# Design review: a nanobody against an SCP2 domain-containing protein

The target is an SCP2 domain-containing protein from Actinomycetes.

Target sequence, possibly one domain of the protein: MASLEQCRAAAEQLAARLRGDPATDKEPPDPDLIAAARVDRTLSCRLTDLGGFLSARLRDGALENITARAGEPPNPRADIRLAMTGDDLLRLADGSLALAAAMASGRVRVNASFKDLLRLRTLL

Starting nanobody, numbered sequentially along the chain: QVQLQESGGGLVQAGGSLRLSCAASGRTSGIYSTGWFRKAPGKEREFVAAINWRPGTIYYADSVKGRFAFSRDNAKNTVYLQMNSLKPEDTAVYYCVALVLDKTSDGRYKMPDYWGQGTQVTVSS

The predicted pose of the binder on its target:
Amino acid sequence: MASLEQCRAAAEQLAARLRGDPATDKEPPDPDLIAAARVDRTLSCRLTDLGGFLSARLRDGALENITARAGEPPNPRADIRLAMTGDDLLRLADGSLALAAAMASGRVRVNASFKDLLRLRTLL
Amino acid sequence: QVQLQESGGGLVQAGGSLRLSCAASGRTSGIYSTGWFRKAPGKEREFVAAINWRPGTIYYADSVKGRFAFSRDNAKNTVYLQMNSLKPEDTAVYYCVALVLDKTSDGRYKMPDYWGQGTQVTVSS
């Protein structure tokens, strides 16, 4: 059973991977959609089995300012709102669960606009 | 594969209305989001409106809020864009776009975007 601090650390691990892994994306993004992905966005992730949430900022394809708090995400709501178990976040961080597979199966729920889904594509 | 077919474009005077349709066919069960972009000469493509199918939230660009209405007919795999109070600056080719969560034959997932051929909307002054 994951702890809130383990989940914060896992999110930091994911953030580091995004900064340092340029070789994994073989398909170039559509240039018209790159402009839509450049703005920064707020992000929250409810940890459905822990009674807590993570907050972060997604900017230029990087996750920043990751914090973990008990309770529910506050108003105003984040631009991109995720929900998953703490254990699934750990599996995302260690690579044993692919984000796209988790989205397809409903293990990770995503509430985001079309443009924000394009920004999340960088995490797949 | 997903195929998108737009219809409903045309020539209209300022203040008029048009309704665009976008019919989806092929492997439509993987569609995660469907929406509209437009392209005017000399400008980059601009987001207009879209739905995220889970949970069904509809989003609009600020430039069209209150004038354009997005709707759907799930039985026909079709989305619509009702465009009211049209202005000359709405003149563009309007593209339907779908963001699909797709599992490839090797077991990996991709999230490709599929685009229709576009339908011309021209608003005369």

Every structure and every shift in binding described here is a computed prediction, not a measurement.

## 1. S33A + T104D

Binder S33, in CDR1, rests against target F114, while T104 in CDR3 has no steady partner. Under S33A + T104D, the interface is predicted to become stronger, and this design becomes the parent sequence.

A33 still meets F114, and binder N52 and R54 gain hydrogen bonds to the target backbone at V110 and M103, respectively. A methyl group may suit the aromatic ring better than a hydroxyl does, but neither change is tested alone.

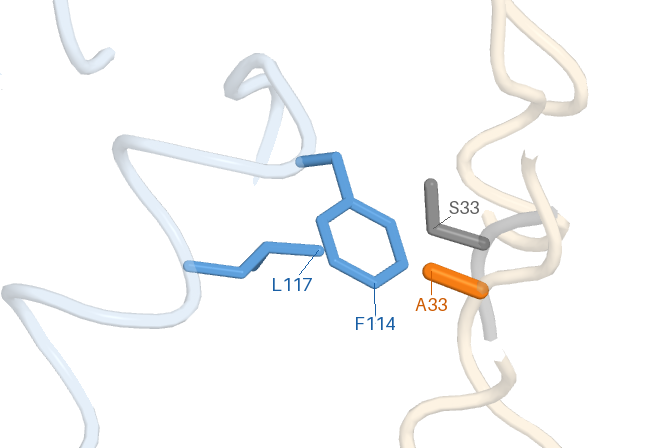
S33A beside target F114 and L117, with the old side chain gray, the new one orange and target residues blue. In every panel, a dashed line is a polar contact in that particular model; the discussion ignores those that don't recur across predictions.

## 2. L99A

Binder L99, in CDR3, sits against target F114, L117 and L118. In this binder, L99A sharply reduces predicted binding, so the parent sequence stays.

The variant cannot be placed reliably on the target. Alanine is probably too short to reach these three hydrophobic helix residues, leaving a gap where leucine fits.

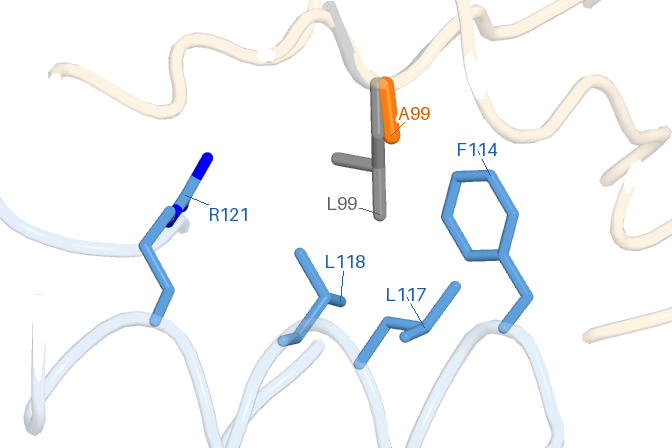
L99A laid onto the parent's pose, with target F114, L117, L118 and R121.

## 3. L101Q + Y109L

In CDR3, binder L101 touches target A100, M103 and A104, and binder Y109 covers target A100, A101 and A104. Carrying L101Q + Y109L, the binder is expected to attach far less firmly, and both changes are dropped.

No dependable pose emerges. Glutamine brings a polar amide to a nonpolar patch, and leucine gives up the broad ring over the alanines. Either or both could be responsible.

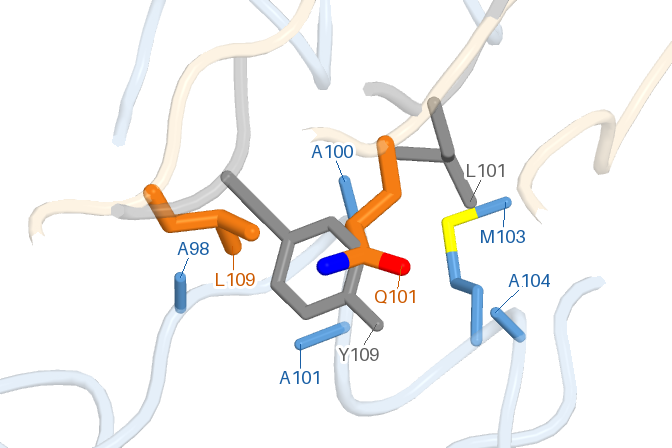
L101Q + Y109L with target A98, A100, A101, M103 and A104.

## 4. P55I + Y109W

Binder P55, in CDR2, only grazes target V110 and N111, while binder Y109 lies over target A100, A101 and A104. For the P55I + Y109W variant, computed affinity rises relative to the parent sequence, and both changes are kept.

I55 packs against target strand residues R109 and N111, and W109 covers the same alanines as the tyrosine. Binder F47 picks up target F114, although binder F37 leaves target L33, and the hydrogen bonds from binder N52 to target A112 and binder R54 to target M103 disappear. More buried nonpolar surface plausibly explains the gain, but the share of each change is unknown.

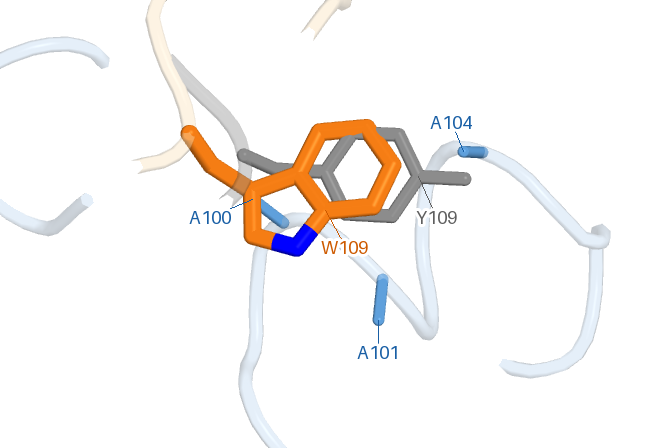
Y109W with target A100, A101 and A104.

## 5. R54S

Binder R54, in CDR2, now only brushes target M103 and A104. The R54S variant, set against the parent sequence, is modelled as a roughly equivalent binder and is not adopted.

S54 has no lasting contact, while binder F37 and W115 come to touch target L33. The long arginine side chain appears to contribute little here.

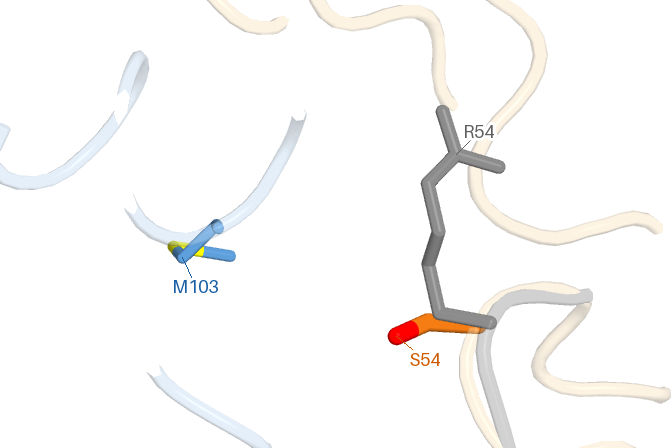
R54S near target M103, with the old binder laid onto the new pose.

## 6. I55V + L99E

Binder I55 contacts target R109 and N111, and binder L99 contacts target F114, L117 and L118. Once I55V + L99E is in the sequence, predicted affinity is much lower, and the pair is discarded.

There is no trustworthy structure to inspect. Burying a carboxylate among hydrophobic side chains is the likelier cause, given the sensitivity of position 99 in design 2, though the shorter valine may also cost something.

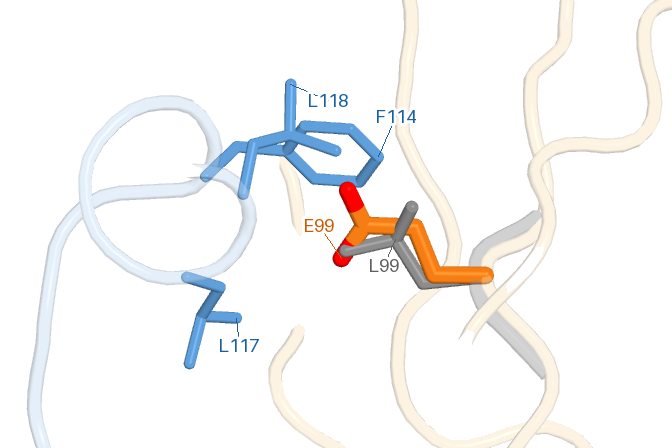
L99E laid onto the parent's pose, with target F114, L117 and L118.

## 7. L99W

Tryptophan replaces binder L99 against target F114, L117 and L118. Under L99W, the modelled interface becomes far weaker, so leucine stays.

Again the binding geometry is uncertain. Tryptophan is hydrophobic but probably too bulky. Together with the alanine and glutamate variants, this suggests that the site selects for size and shape as well as nonpolar character.

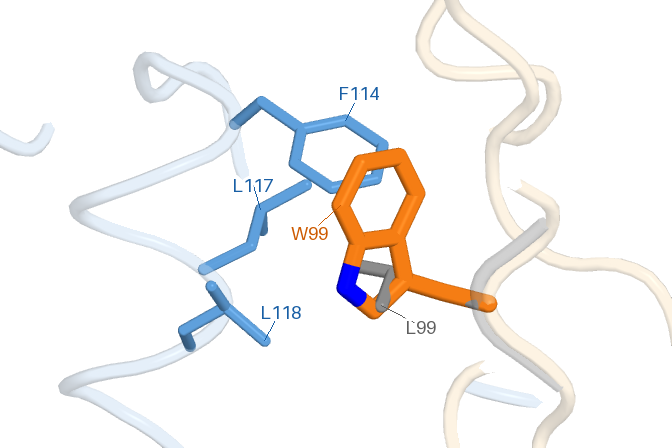
L99W laid onto the parent's pose, with target F114, L117 and L118.

## 8. L101I

Binder L101 lies against target A100, M103 and A104. In this binder, L101I does not appreciably alter predicted binding, and the parent sequence is retained.

I101 touches the same residues, while binder Y59 loses contact with target S113. The patch seems to accept either of these similarly sized hydrophobic side chains.

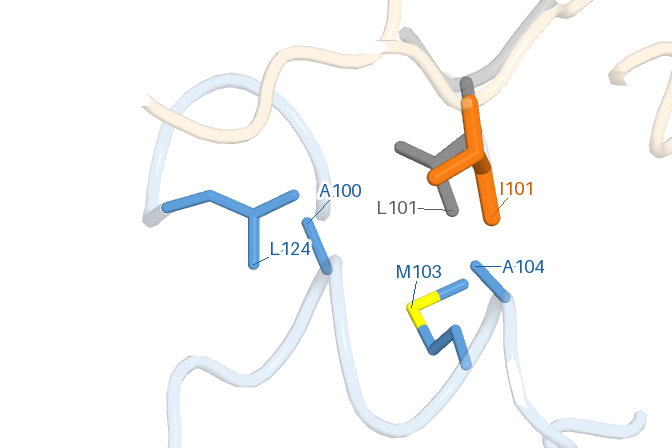
L101I with target A100, M103, A104 and L124.

## 9. M111N + P112K

In CDR3, binder M111 hydrogen-bonds through its backbone to target R121 and packs against R121 and L124. Neighboring P112 just skims R121. Carrying M111N + P112K, the binder is predicted to attach less firmly, and neither change is kept.

N111 preserves the R121 interactions but loses L124, and K112 reaches target E27. Binder N52 moves its hydrogen bond from target V110 to A112, and binder Y59 loses its hydrogen bond to target N111 and its packing against A112. Lost methionine packing or a loop loosened by removing proline could explain the decline.

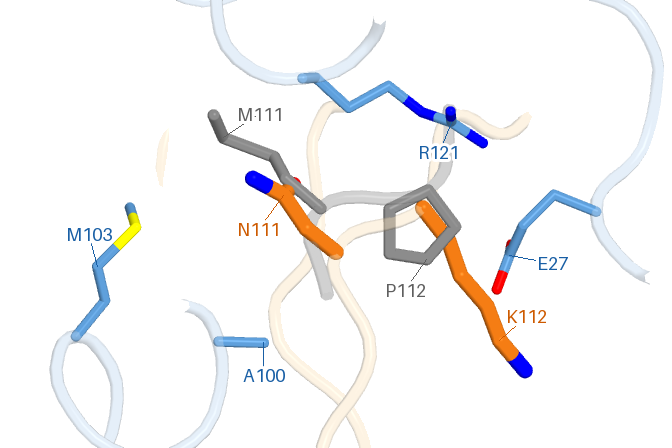
M111N + P112K with target E27, A100, M103 and R121, the old binder laid onto the new pose.

## 10. G56D

Binder G56, in CDR2, makes no consistent contact with the target. For the G56D variant, predicted affinity rises, and it becomes the parent sequence.

D56 also has no steady partner, and binder Y59 loses target S113, so the contacts do not explain the gain. An effect on loop shape or overall charge is possible.

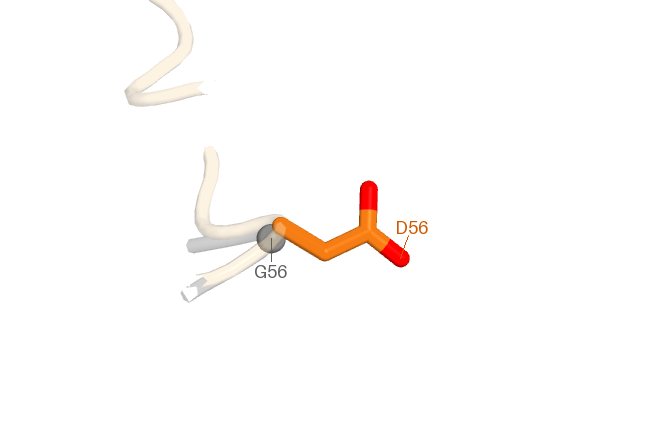
G56D, with no target residue close enough to draw.

## 11. L101I

In the parent sequence that now carries D56, binder L101 touches target M103 and A104. Set against that parent, the L101I variant is computed to be a stronger binder, and the change is carried forward.

I101 holds both contacts and adds target A100. In design 8, leucine already reaches A100, which may be why the same change is neutral there. Its value seems to depend on the surrounding sequence.

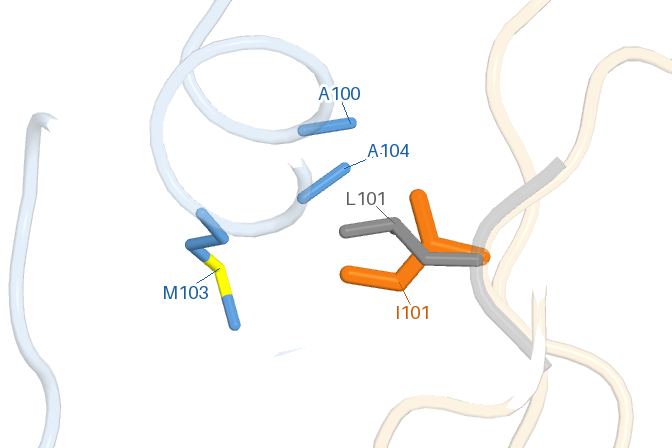
L101I with target A100, M103 and A104, the old binder laid onto the new pose.

## 12. T57V

Binder T57, in CDR2, has no stable target contact. Once T57V is in the sequence, expected affinity is essentially unchanged, and threonine stays.

V57 does not engage the target either, so trading a hydroxyl for a methyl probably buries nothing new.

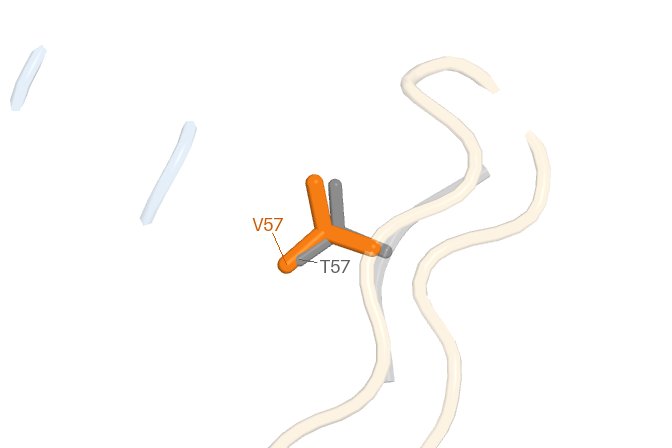
T57V, with no target residue near enough to show.

## 13. I58L

Binder I58, next along CDR2, also lacks a steady partner. Under I58L, the predicted interface becomes neither stronger nor weaker, and the change is left out.

L58 likewise forms no lasting contact, which probably makes the branching of this side chain unimportant.

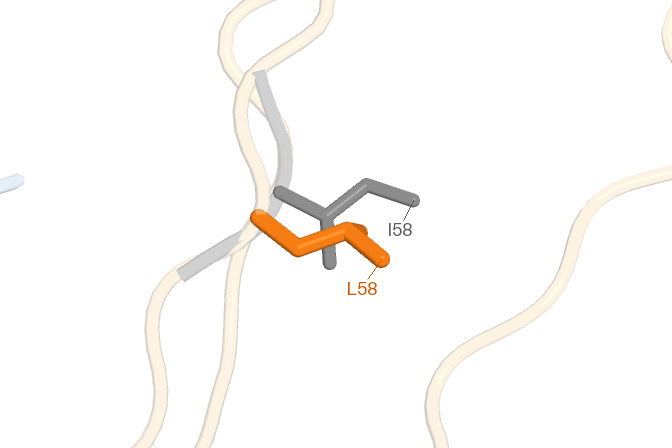
I58L, with no target residue within drawing range.

## 14. R54S + T57V

In the current parent sequence, binder R54 hydrogen-bonds to the backbone of target A104, while T57 remains unengaged. In this binder, R54S + T57V leaves computed binding about level, and the parent sequence stands.

S54 loses the hydrogen bond and lightly touches target M103, G106 and R109. In line with designs 5 and 12, neither original side chain appears essential.

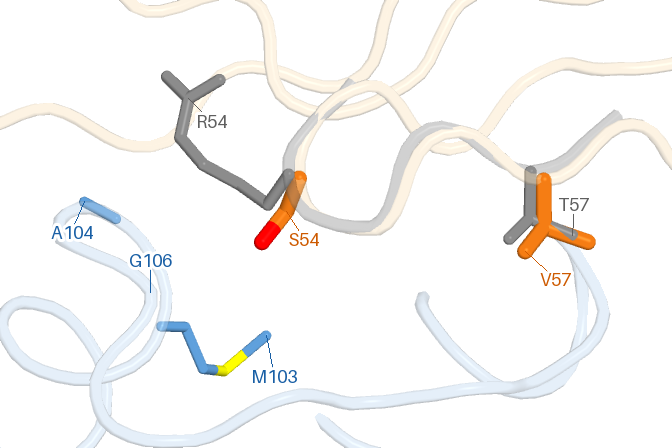
R54S + T57V with target M103, A104 and G106.

## 15. K110A

Binder K110 sits between the CDR3 contact residues W109 and M111 but has no steady contact itself. Carrying K110A, the binder is predicted to attach with about equal firmness, and lysine is retained.

A110 gains no partner, suggesting that its neighbors do the work in this stretch.

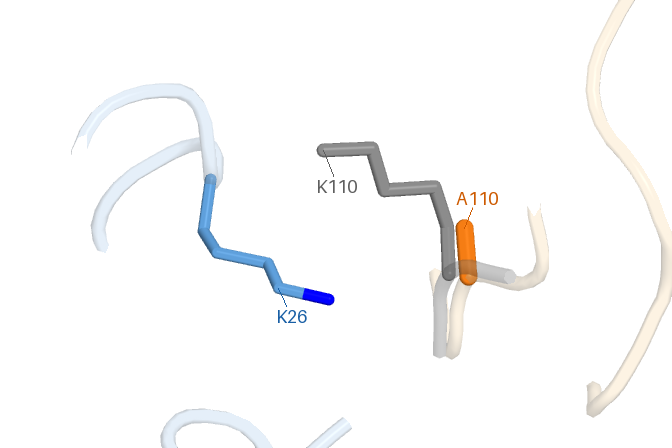
K110A with target K26.

## 16. A50N

Binder A50, in CDR2, makes only glancing contact with target F114. For the A50N variant, modelled affinity falls relative to the parent sequence, so alanine stays.

N50 packs against F114, and binder Y59 gains a hydrogen bond to the backbone of target A112. Despite these added contacts, the amide may crowd the ring or lose hydration without compensation.

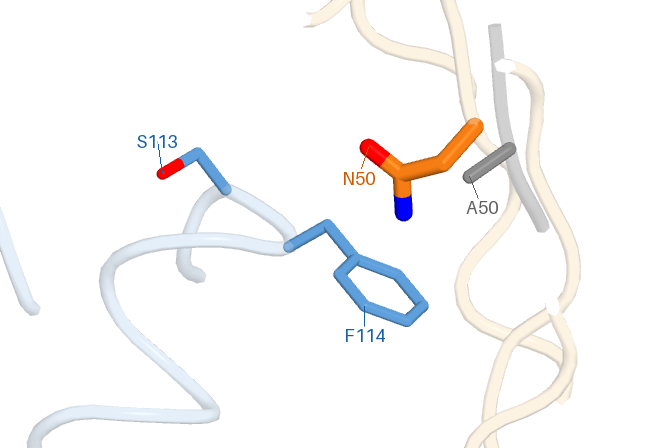
A50N with target S113 and F114.

## The final design and what the target favors

The best sequence is design 11, which carries S33A + P55I + G56D + L101I + T104D + Y109W. It is predicted to bind far better than the starting nanobody, with a confidently modelled interface.

Final sequence: QVQLQESGGGLVQAGGSLRLSCAASGRTSGIYATGWFRKAPGKEREFVAAINWRIDTIYYADSVKGRFAFSRDNAKNTVYLQMNSLKPEDTAVYYCVALVIDKDSDGRWKMPDYWGQGTQVTVSS

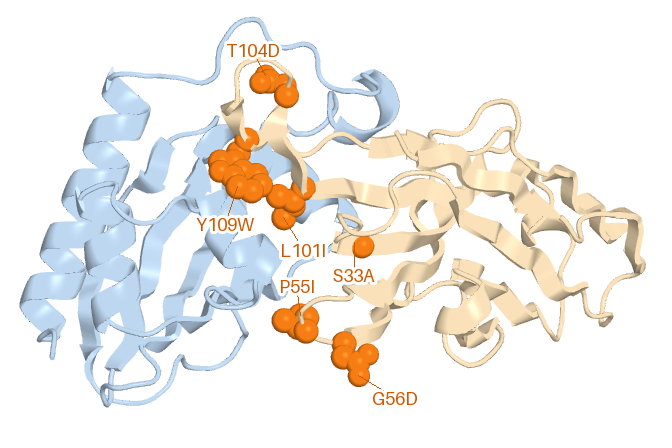
The final complex, with the target pale blue, the binder pale orange and side chains that differ from the start as orange spheres.

The predictions favor a close nonpolar fit around target F114, L117 and L118. Binder L99 touches all three, supported by Y32, A33, F37, F47 and V97. Every design with a smaller, charged or bulkier residue at 99 fares far worse, and alanine is preferred to asparagine at nearby position 50.

Target A100, A101, M103 and A104 favor hydrophobic cover, supplied by aliphatic I101 and aromatic W109 in the binder. Target R121 takes a salt bridge from binder D113 and a backbone hydrogen bond from binder M111, which also reaches target L124. The predictions argue against L101Q + Y109L and M111N + P112K at these sites.

Along target R109 to N111, the favored arrangement combines packing by binder I55 with hydrogen bonds from N52 and Y59. Aspartate is favored over glycine at binder position 56 for reasons the contacts leave open, while positions 54, 57, 58 and 110 tolerate the changes tried without predicted benefit.